The target was a bacterial LAGLIDADG homing endonuclease domain-containing protein, with this sequence: MTLGSFVRKRKYLFWSTKNYDGLSKEAVVEGILNYGDMNDVRELISLLGIQVVAKIFHEQTNRPRINYRPEVKNYFQLYFQKYA

The starting binder was a nanobody of 125 residues: QVQLQESGGGLVQAGGSLRLSCTTSGFTDLIPLISWFRQAPGEEREFVGEIRKMGSFTRYADSVKGRFTISRDNAKNTFYLQMNSLKTEDTAVYYCARGGIVYSGGSWEKAYDPWGQGTQVTVSS

Here is the predicted structure of the unmutated complex.
């Protein structure tokens, strides 16, 4: 399964039809962790590996401006501390 | 045909409570989030709050935080907006909407489709 294929199977969430194959890993991680369900998160981890997803998440949350809600950030910080 | 329908609006005195319902029908796909908005006459639509599919995570506008609570009942395909300690400023038409995300300018933005028809809430002093 490619990253583009993963996103196309989730059109219930991802409403941009033009950029599916152009979405970066970083964009997909941000979208899924903020707005996906836990099954979407588990499938993303299966596709990319937990070390890759955790690394992207940490880089995204170590910025002056963070695109994660505080409760989501806290949840995944603890999640990756436990499982990554 | 996919639809959202609000109900439970009406006239209530300030300090009172009211529960709105948003009933979903015709959806074959998952609903990633449901958001509540309100619009007073002559005003732009204002975000009230939202509930995510995962974990029932909720978020509220500062103006309603602590007074309004969003919940869901999956067995009834219904989402609720419980409104307590109502103020005259809460008078508006209340809408629910299904949300999703669109990638724009290097970040995800929320978009909403469909919208319900709206239900009137009137808070009298």
């Amino acid at each position: 399964m490619t990253l583009g294929s993963f996103v196309r199977k989730r059109k219930y969430l991802f409403w941009s039809t033009k950029n599916y194959d152009g979405l970066s890993k970083e964009a997909v991680v941000e979208g899924i962790l903020n707005y996906g369900d836990m099954n979407d998160v588990r499938e993303l981890i299966s596709l990319l590996g937990i070390q890759v997803v955790a690394k992207i998440f940490h880089e995204q949350t170590n910025r002056p401006r963070i695109n994660y809600r505080p409760e989501v950030k806290n949840y995944f910080q603890l999640y990756f501390q436990k499982y990554a | 045909q996919v639809q959202l329908q609000e109900s439970g609006g009406g006239l209530v005195q300030a300090g009172g409570s009211l529960r709105l319902s948003c009933t979903t029908s015709g959806f074959t796909d998952l609903i990633p989030l449901i958001s509540w908005f309100r619009q007073a006459p002559g005003e732009e639509r204002e975000f009230v709050g939202e509930i995510r599919k995962m974990g029932s995570f909720t978020r509220y506008a500062d103006s309603v935080k602590g007074r309004f609570t969003i919940s869901r009942d999956n067995a009834k395909n219904t989402f609720y907006l419980q409104m307590n300690s109502l103020k005259t400023e809460d008078t508006a038409v209340y809408y629910c909407a299904r949300g999703g995300i669109v990638y724009s300018g290097g970040s995800w933005e929320k978009a909403y489709d469909p919208w319900g028809q709206g239900t009137q809430v009137t808070v009298s002093s």

The site combined a loop of the target, Y12 to S16, with a largely helical stretch from L23 to M38 and a further patch from R69 to F76. All three of the nanobody's binding loops took part. CDR1 rested against target Y12 and L13. CDR2 reached target N34 to M38 and the patch beginning at R69. CDR3 gathered around target W15 and extended to L23, A27 and G31.

Numbering runs sequentially along each chain and follows no antibody scheme. Every structure described here, and every gain, loss or lack of change in binding, was a computational estimate rather than a measurement.

## Candidate 1: R52E

The takeaway for R52E was that predicted binding held steady. In CDR2, the arginine had lain against target N34 and Y35 and hydrogen-bonded to the N34 backbone, but it also sat near the positive target R69. Glutamate traded those contacts for a salt bridge to R69, while binder K53 picked up hydrogen bonds to the target backbone. Gains and losses may have cancelled, and R52 was retained.

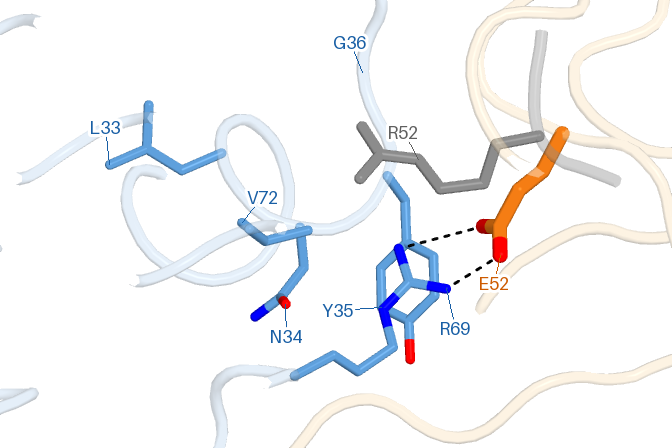
R52E, with the old side chain in gray, the new one in orange, and target residues including N34, Y35 and R69 in blue. Throughout, dashed lines are the polar contacts of just the one model drawn; a bond that most other predictions lack is treated as absent in the text.

## Candidate 2: A111E

In the A111E variant, the modelled interaction with the target was strengthened. This CDR3 position touched target W15 both before and after, while binder D29 lost its contact with target Y12. The longer glutamate may have covered the tryptophan ring better, though no new salt bridge appeared to explain the gain. The mutation was carried forward.

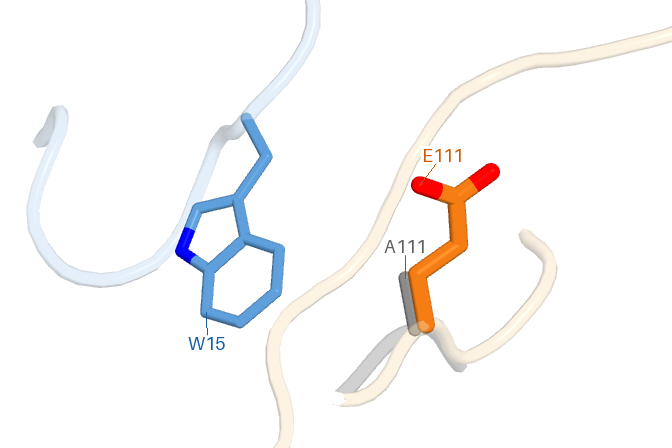
A111E beside target W15.

## Candidate 3: L33F

The model indicated that L33F, in the binder's CDR1, strengthened the interface. Leucine had already rested on target Y35, and phenylalanine kept that partner, although binder M54 lost contact with target G36. A flat aromatic ring plausibly offered the tyrosine a better-matched surface. L33F joined A111E in the best design so far.

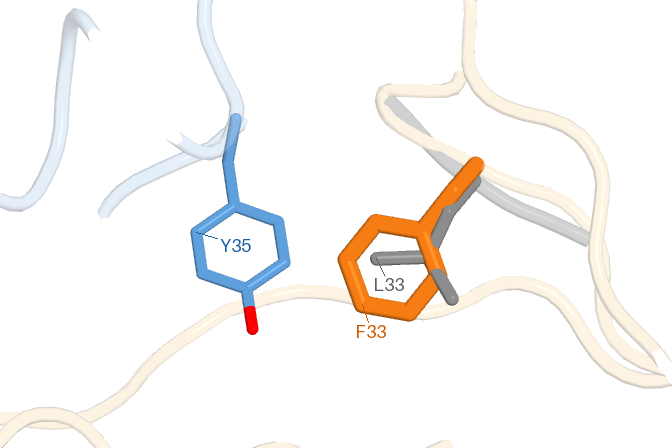
Binder mutation L33F with target Y35.

## Candidate 4: I31Y

For I31Y, predicted binding deteriorated. Both side chains at this CDR1 position only grazed target Y12. The contact changes came in CDR2, where R52 gained a hydrogen bond to the backbone of target G36 and K53 stopped packing against target D37. The cost therefore seemed indirect, and isoleucine stayed.

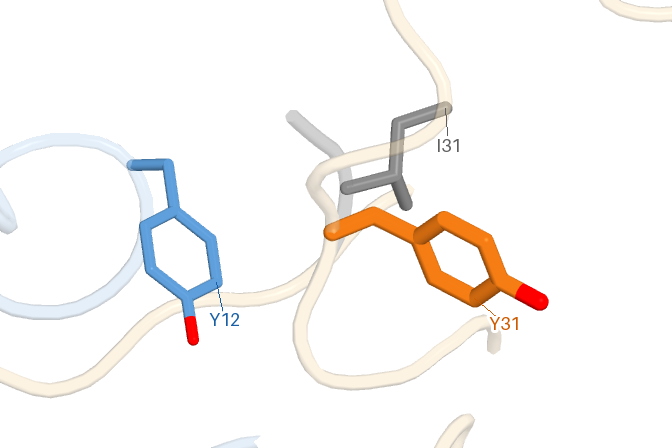
I31Y near target Y12.

## Candidate 5: I31N

In the I31N variant, the computed interaction was greatly weakened. Asparagine also made only a glancing contact with target Y12, and binder V102 came away from target W15. Since both a large aromatic and a small polar replacement did worse, the aliphatic I31 may have helped support the binder's own loops. It was kept.

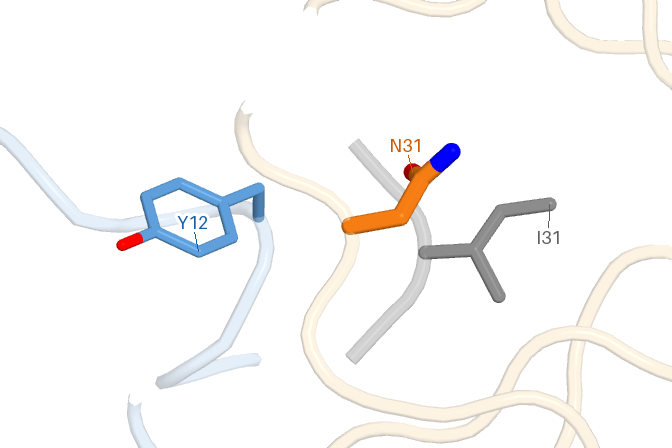
I31N with target Y12.

## Candidate 6: R98F

According to the model, R98F sharply weakened the interface. The arginine at the base of CDR3 had lain against target W15, which phenylalanine scarcely reached. Arginine is long and flexible, and its charged end can interact favorably with an aromatic face. A rigid ring apparently could not fill that role, so R98 remained.

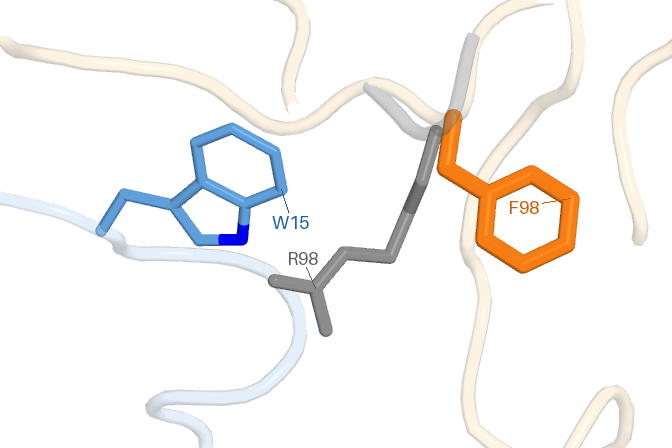
R98F next to target W15.

## Candidate 7: I101W

The result for I101W was a large drop in predicted binding. In CDR3, isoleucine had nestled among target L13, F14, G31 and Y35, with its backbone hydrogen-bonded to those of target L13 and W15. With tryptophan, the model could not settle on a reliable arrangement, so there were no new contacts to interpret. The ring was probably too large for the space, and the mutation was discarded.

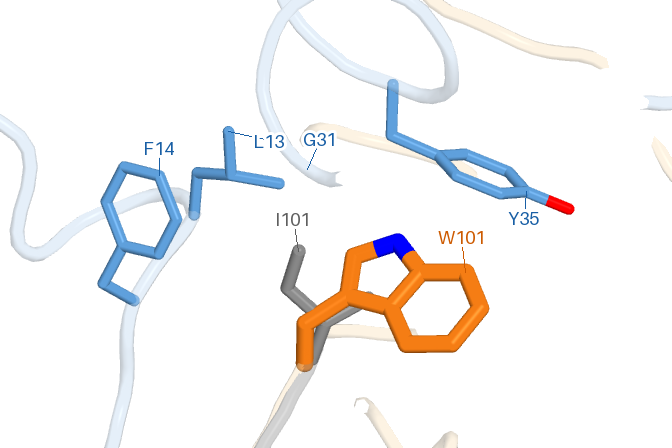
I101W with target L13, F14, G31 and Y35.

## Candidate 8: G99L

With G99L, the modelled interaction became much weaker. This CDR3 glycine had only brushed target W15, whereas leucine made a backbone hydrogen bond to it. Despite that and some gains elsewhere, binder P32 lost target L13, binder R52 stopped packing against target N34, and binder K53 lost its salt bridge to target D37. Making room for a side chain may have displaced the neighboring loops, and glycine was retained.

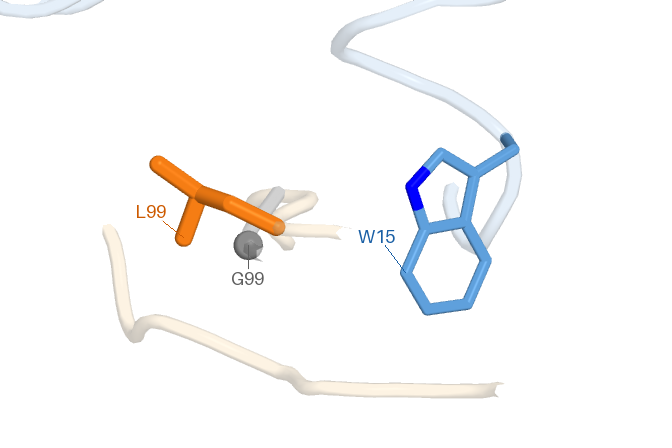
G99L beside target W15.

## Candidate 9: L30I

The model suggested that L30I weakened the interface. In CDR1, isoleucine made fuller contact with target Y12 than leucine had, and binder D29 also met that ring. In CDR2, however, R52 lost target Y35 and K53 lost its salt bridge to target D37. The local gain seemed to cost more valuable contacts elsewhere, so L30 stayed.

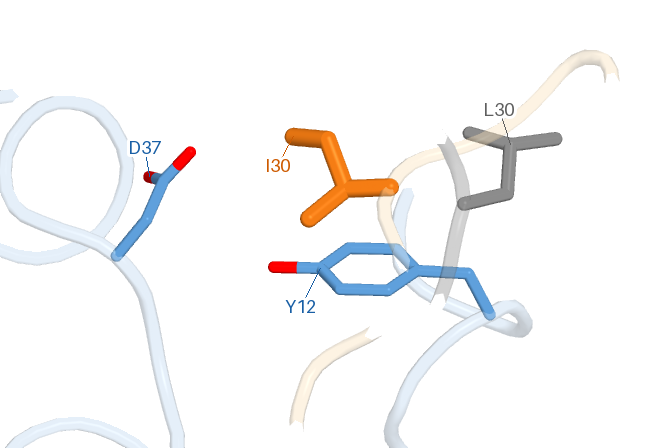
L30I with target Y12 and D37.

## Candidate 10: E50L

For E50L, predicted binding was about the same. This CDR2 glutamate had formed a salt bridge with target R69 in the starting design, but in the best design so far it merely skimmed target Y35. Leucine found no consistent partner, while binder R52 and M54 gained contacts with target G36 and Y75, respectively. The charge seemed dispensable by then, but the mutation brought no advantage and was not adopted.

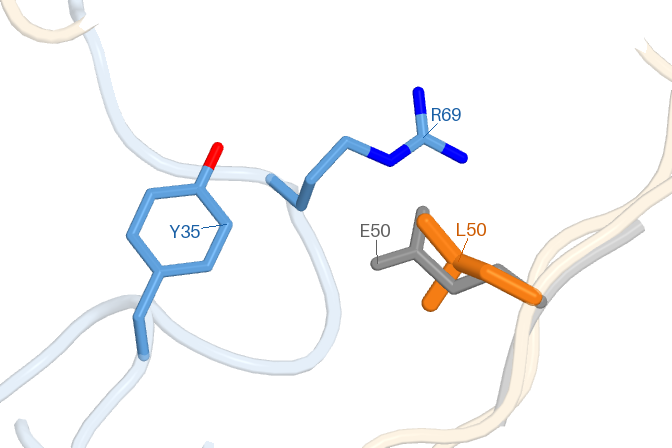
E50L with target Y35 and R69.

## Candidate 11: G99Q

In the G99Q variant, the predicted interaction was severely weakened. Where glycine had lightly touched target W15, glutamine made faint contacts with Y12, W15 and Y35, and binder P32 again lost target L13. A polar side chain thus fared as poorly as a hydrophobic one, which pointed to space or backbone shape as the constraint. Glycine remained.

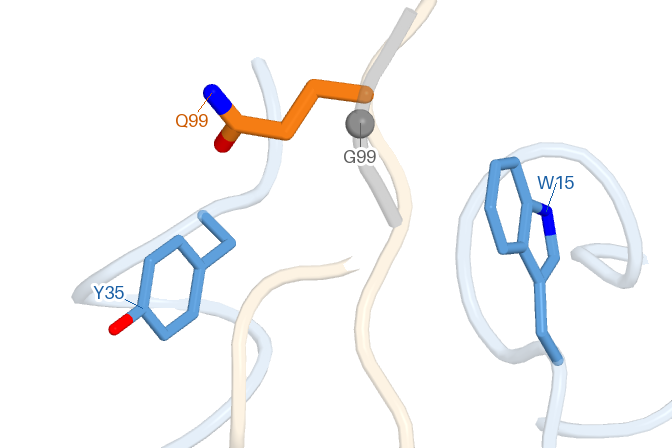
G99Q near target W15 and Y35.

## Candidate 12: R52S

In the model, R52S weakened the interface. Serine gave up arginine's hydrogen bond to the target N34 backbone and its packing against N34 and Y35, and hardly reached target R69. Binder R59 no longer sat near the like charge of R69, but any relief was insufficient. Unlike glutamate earlier, serine offered no salt bridge in exchange, which may explain the difference. R52 was kept.

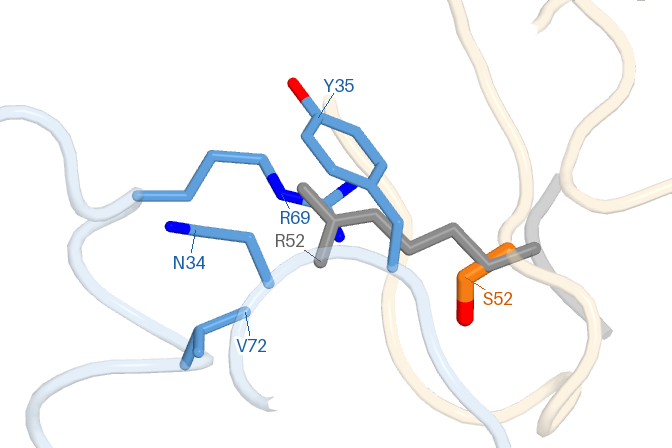
R52S with target N34, Y35, R69 and V72.

## Candidate 13: G99T

The takeaway for G99T was that predicted binding deteriorated sharply. Threonine, like glycine, only grazed target W15, and binder R52 gained a hydrogen bond to the backbone of target G36. These contacts did not explain the drop, although it fitted a need for glycine in the loop itself. The mutation was dropped.

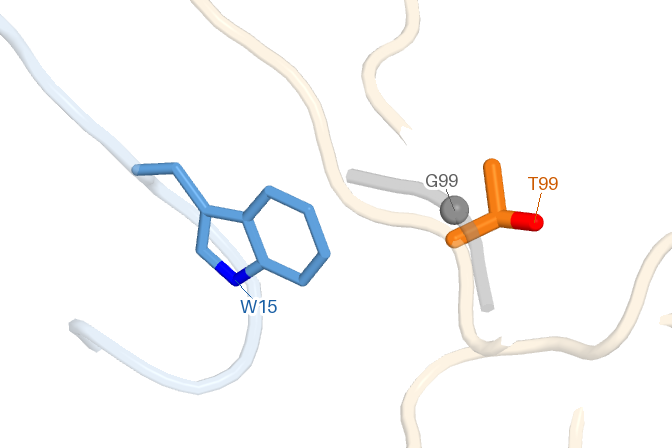
G99T next to target W15.

## Candidate 14: G55L

In the G55L variant, the computed interaction was strengthened. This CDR2 glycine had no stable contact with the target, whereas leucine reached target M38 and Y75. Next door, binder M54 gained packing against target L33 and G36 and a backbone hydrogen bond with G36, though binder R52 stopped packing against target N34. Leucine probably covered unused hydrophobic surface and helped seat its neighbor. It joined A111E and L33F in the best design so far.

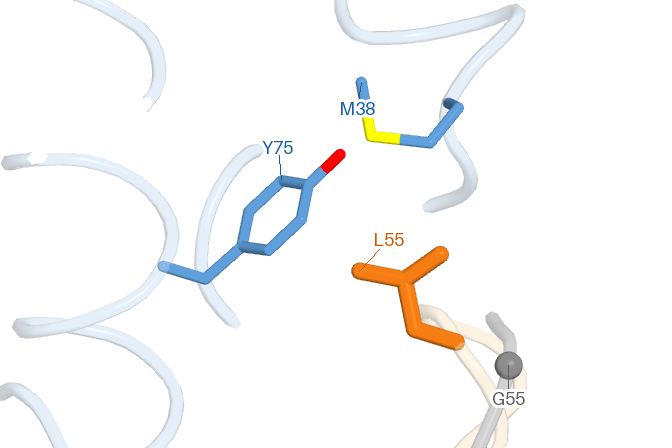
G55L with target M38 and Y75.

## Candidate 15: G100I

The model indicated that G100I greatly weakened the interface. In CDR3, glycine had brushed target L13 and W15, while isoleucine only brushed S16. Binder I101 lost its backbone hydrogen bond to target L13, and binder P32 and R98 came off target L13 and W15, respectively. New contacts from binder L30 and V102 did not compensate. The added bulk probably pushed CDR3 out of alignment with the target loop, and G100 stayed.

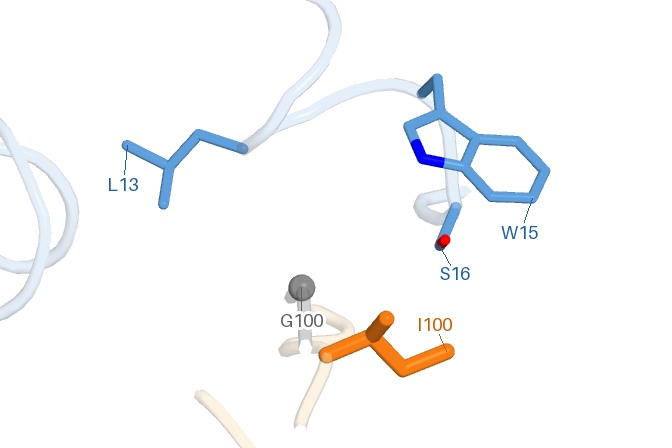
G100I with target L13, W15 and S16.

## Candidate 16: M54S

For M54S, predicted binding declined. This CDR2 methionine had spread across target L33, G36, D37, M38 and F76, with a backbone hydrogen bond to G36. Serine kept the D37 contact and hydrogen-bonded to the M38 backbone, and binder R52 gained hydrogen bonds too. These polar contacts apparently could not replace a long hydrophobic side chain, so M54 was retained.

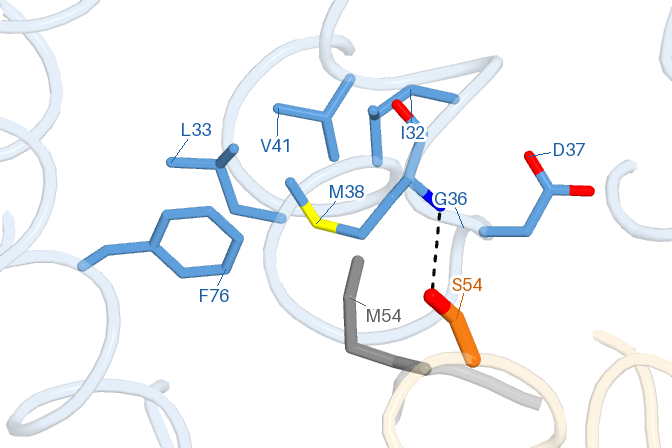
M54S among target residues including L33, G36, D37, M38 and F76.

## Candidate 17: G99D

With G99D, the modelled interaction was much weaker. Aspartate added only a faint contact with target Y12 to glycine's faint one with W15. Binder P32 lost both target Y12 and L13, and binder M54 lost target L33. Hydrophobic, polar and charged replacements had now all done badly, suggesting little tolerance for a side chain here. Glycine was kept.

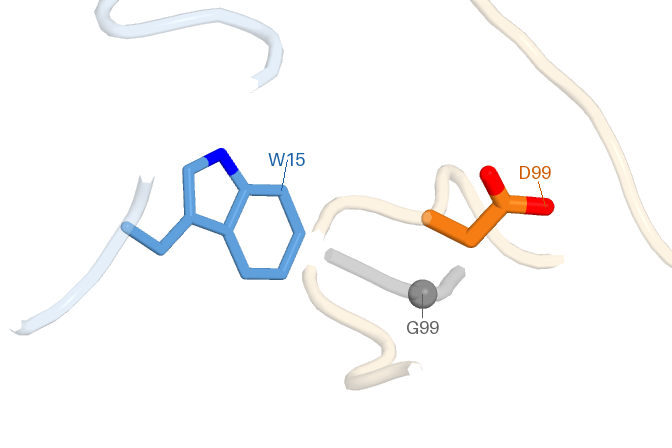
G99D beside target W15.

## Candidate 18: G100L

According to the model, G100L severely weakened the interface. Leucine pressed against target W15 more fully than glycine had, but binder R98 lost that ring. Binder M54 also lost target L33 and its backbone hydrogen bond with target G36. Both replacements at position 100 had cost the R98 contact, so crowding near W15 was a plausible shared cause. The mutation was set aside.

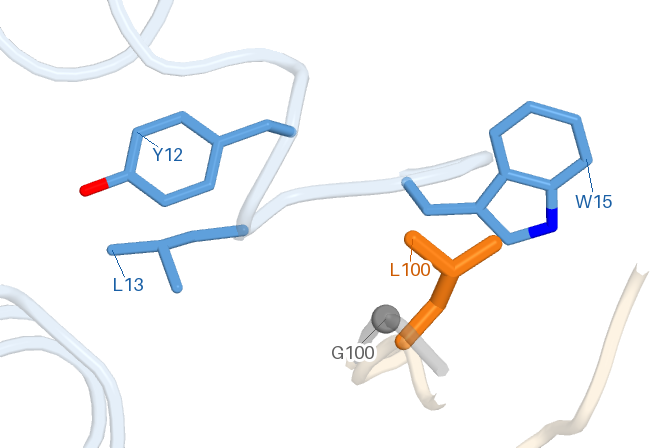
G100L with target Y12, L13 and W15.

## Candidate 19: L30F

The result for L30F was that predicted binding held steady. Phenylalanine, like leucine, only skimmed target Y12, and no other contacts changed. This CDR1 position seemed able to accept a larger group, without the disturbance to CDR2 that had accompanied isoleucine. With nothing clearly gained, L30 remained.

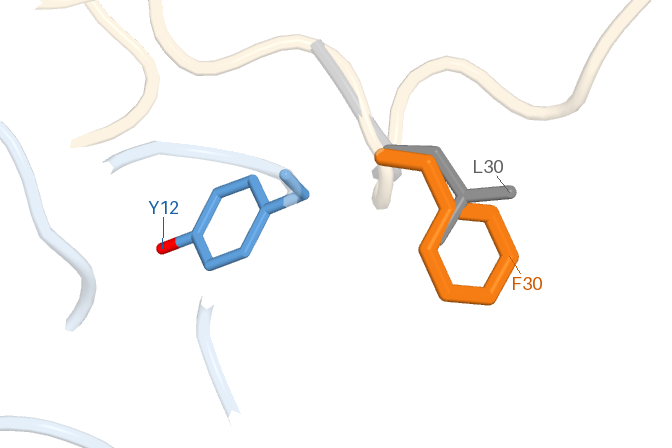
L30F near target Y12.

## The final design and what the target wanted

The best design overall carried L33F, G55L and A111E, one mutation in each binding loop. It was predicted to bind far better than the starting nanobody, and its interface was modelled with confidence.

Its sequence was: QVQLQESGGGLVQAGGSLRLSCTTSGFTDLIPFISWFRQAPGEEREFVGEIRKMLSFTRYADSVKGRFTISRDNAKNTFYLQMNSLKTEDTAVYYCARGGIVYSGGSWEKEYDPWGQGTQVTVSS

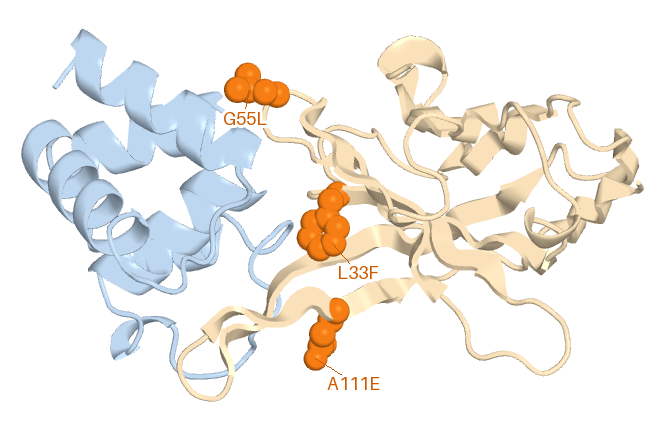
The whole final complex, with the target in pale blue, the binder in pale orange, and the side chains of L33F, G55L and A111E as orange spheres.

The predictions favored a CDR3 fitted closely to the target's L13 to W15 loop. Binder I101 supplied backbone hydrogen bonds and a medium-sized hydrophobic side chain, and positions 99 and 100 did best as glycine. Around target W15, arginine was preferred to phenylalanine at binder position 98, and glutamate to alanine at 111. Binder V102 and D113 also met that ring, while binder Y103 and W108 covered target L23 and A27, but none of these was varied.

Elsewhere, the predictions favored hydrophobic coverage: phenylalanine at binder position 33 against target Y35, and methionine at 54 and leucine at 55 over target M38, Y75 and F76, beside the untested binder F57. Binder position 52 did better with a side chain able to make a definite polar contact, whether arginine to the target N34 backbone or glutamate to target R69. Binder positions 30 and 50 allowed some change without benefit.

What the predictions disfavored in the binder was adding side chains at 99 or 100, putting a bulky ring at 98 or 101, shortening 52 or 54 to serine, and replacing I31 with tyrosine or asparagine. Slight contact with the target did not make a residue free to change. Added bulk was favored where it met available hydrophobic surface and left the fit of CDR3 undisturbed.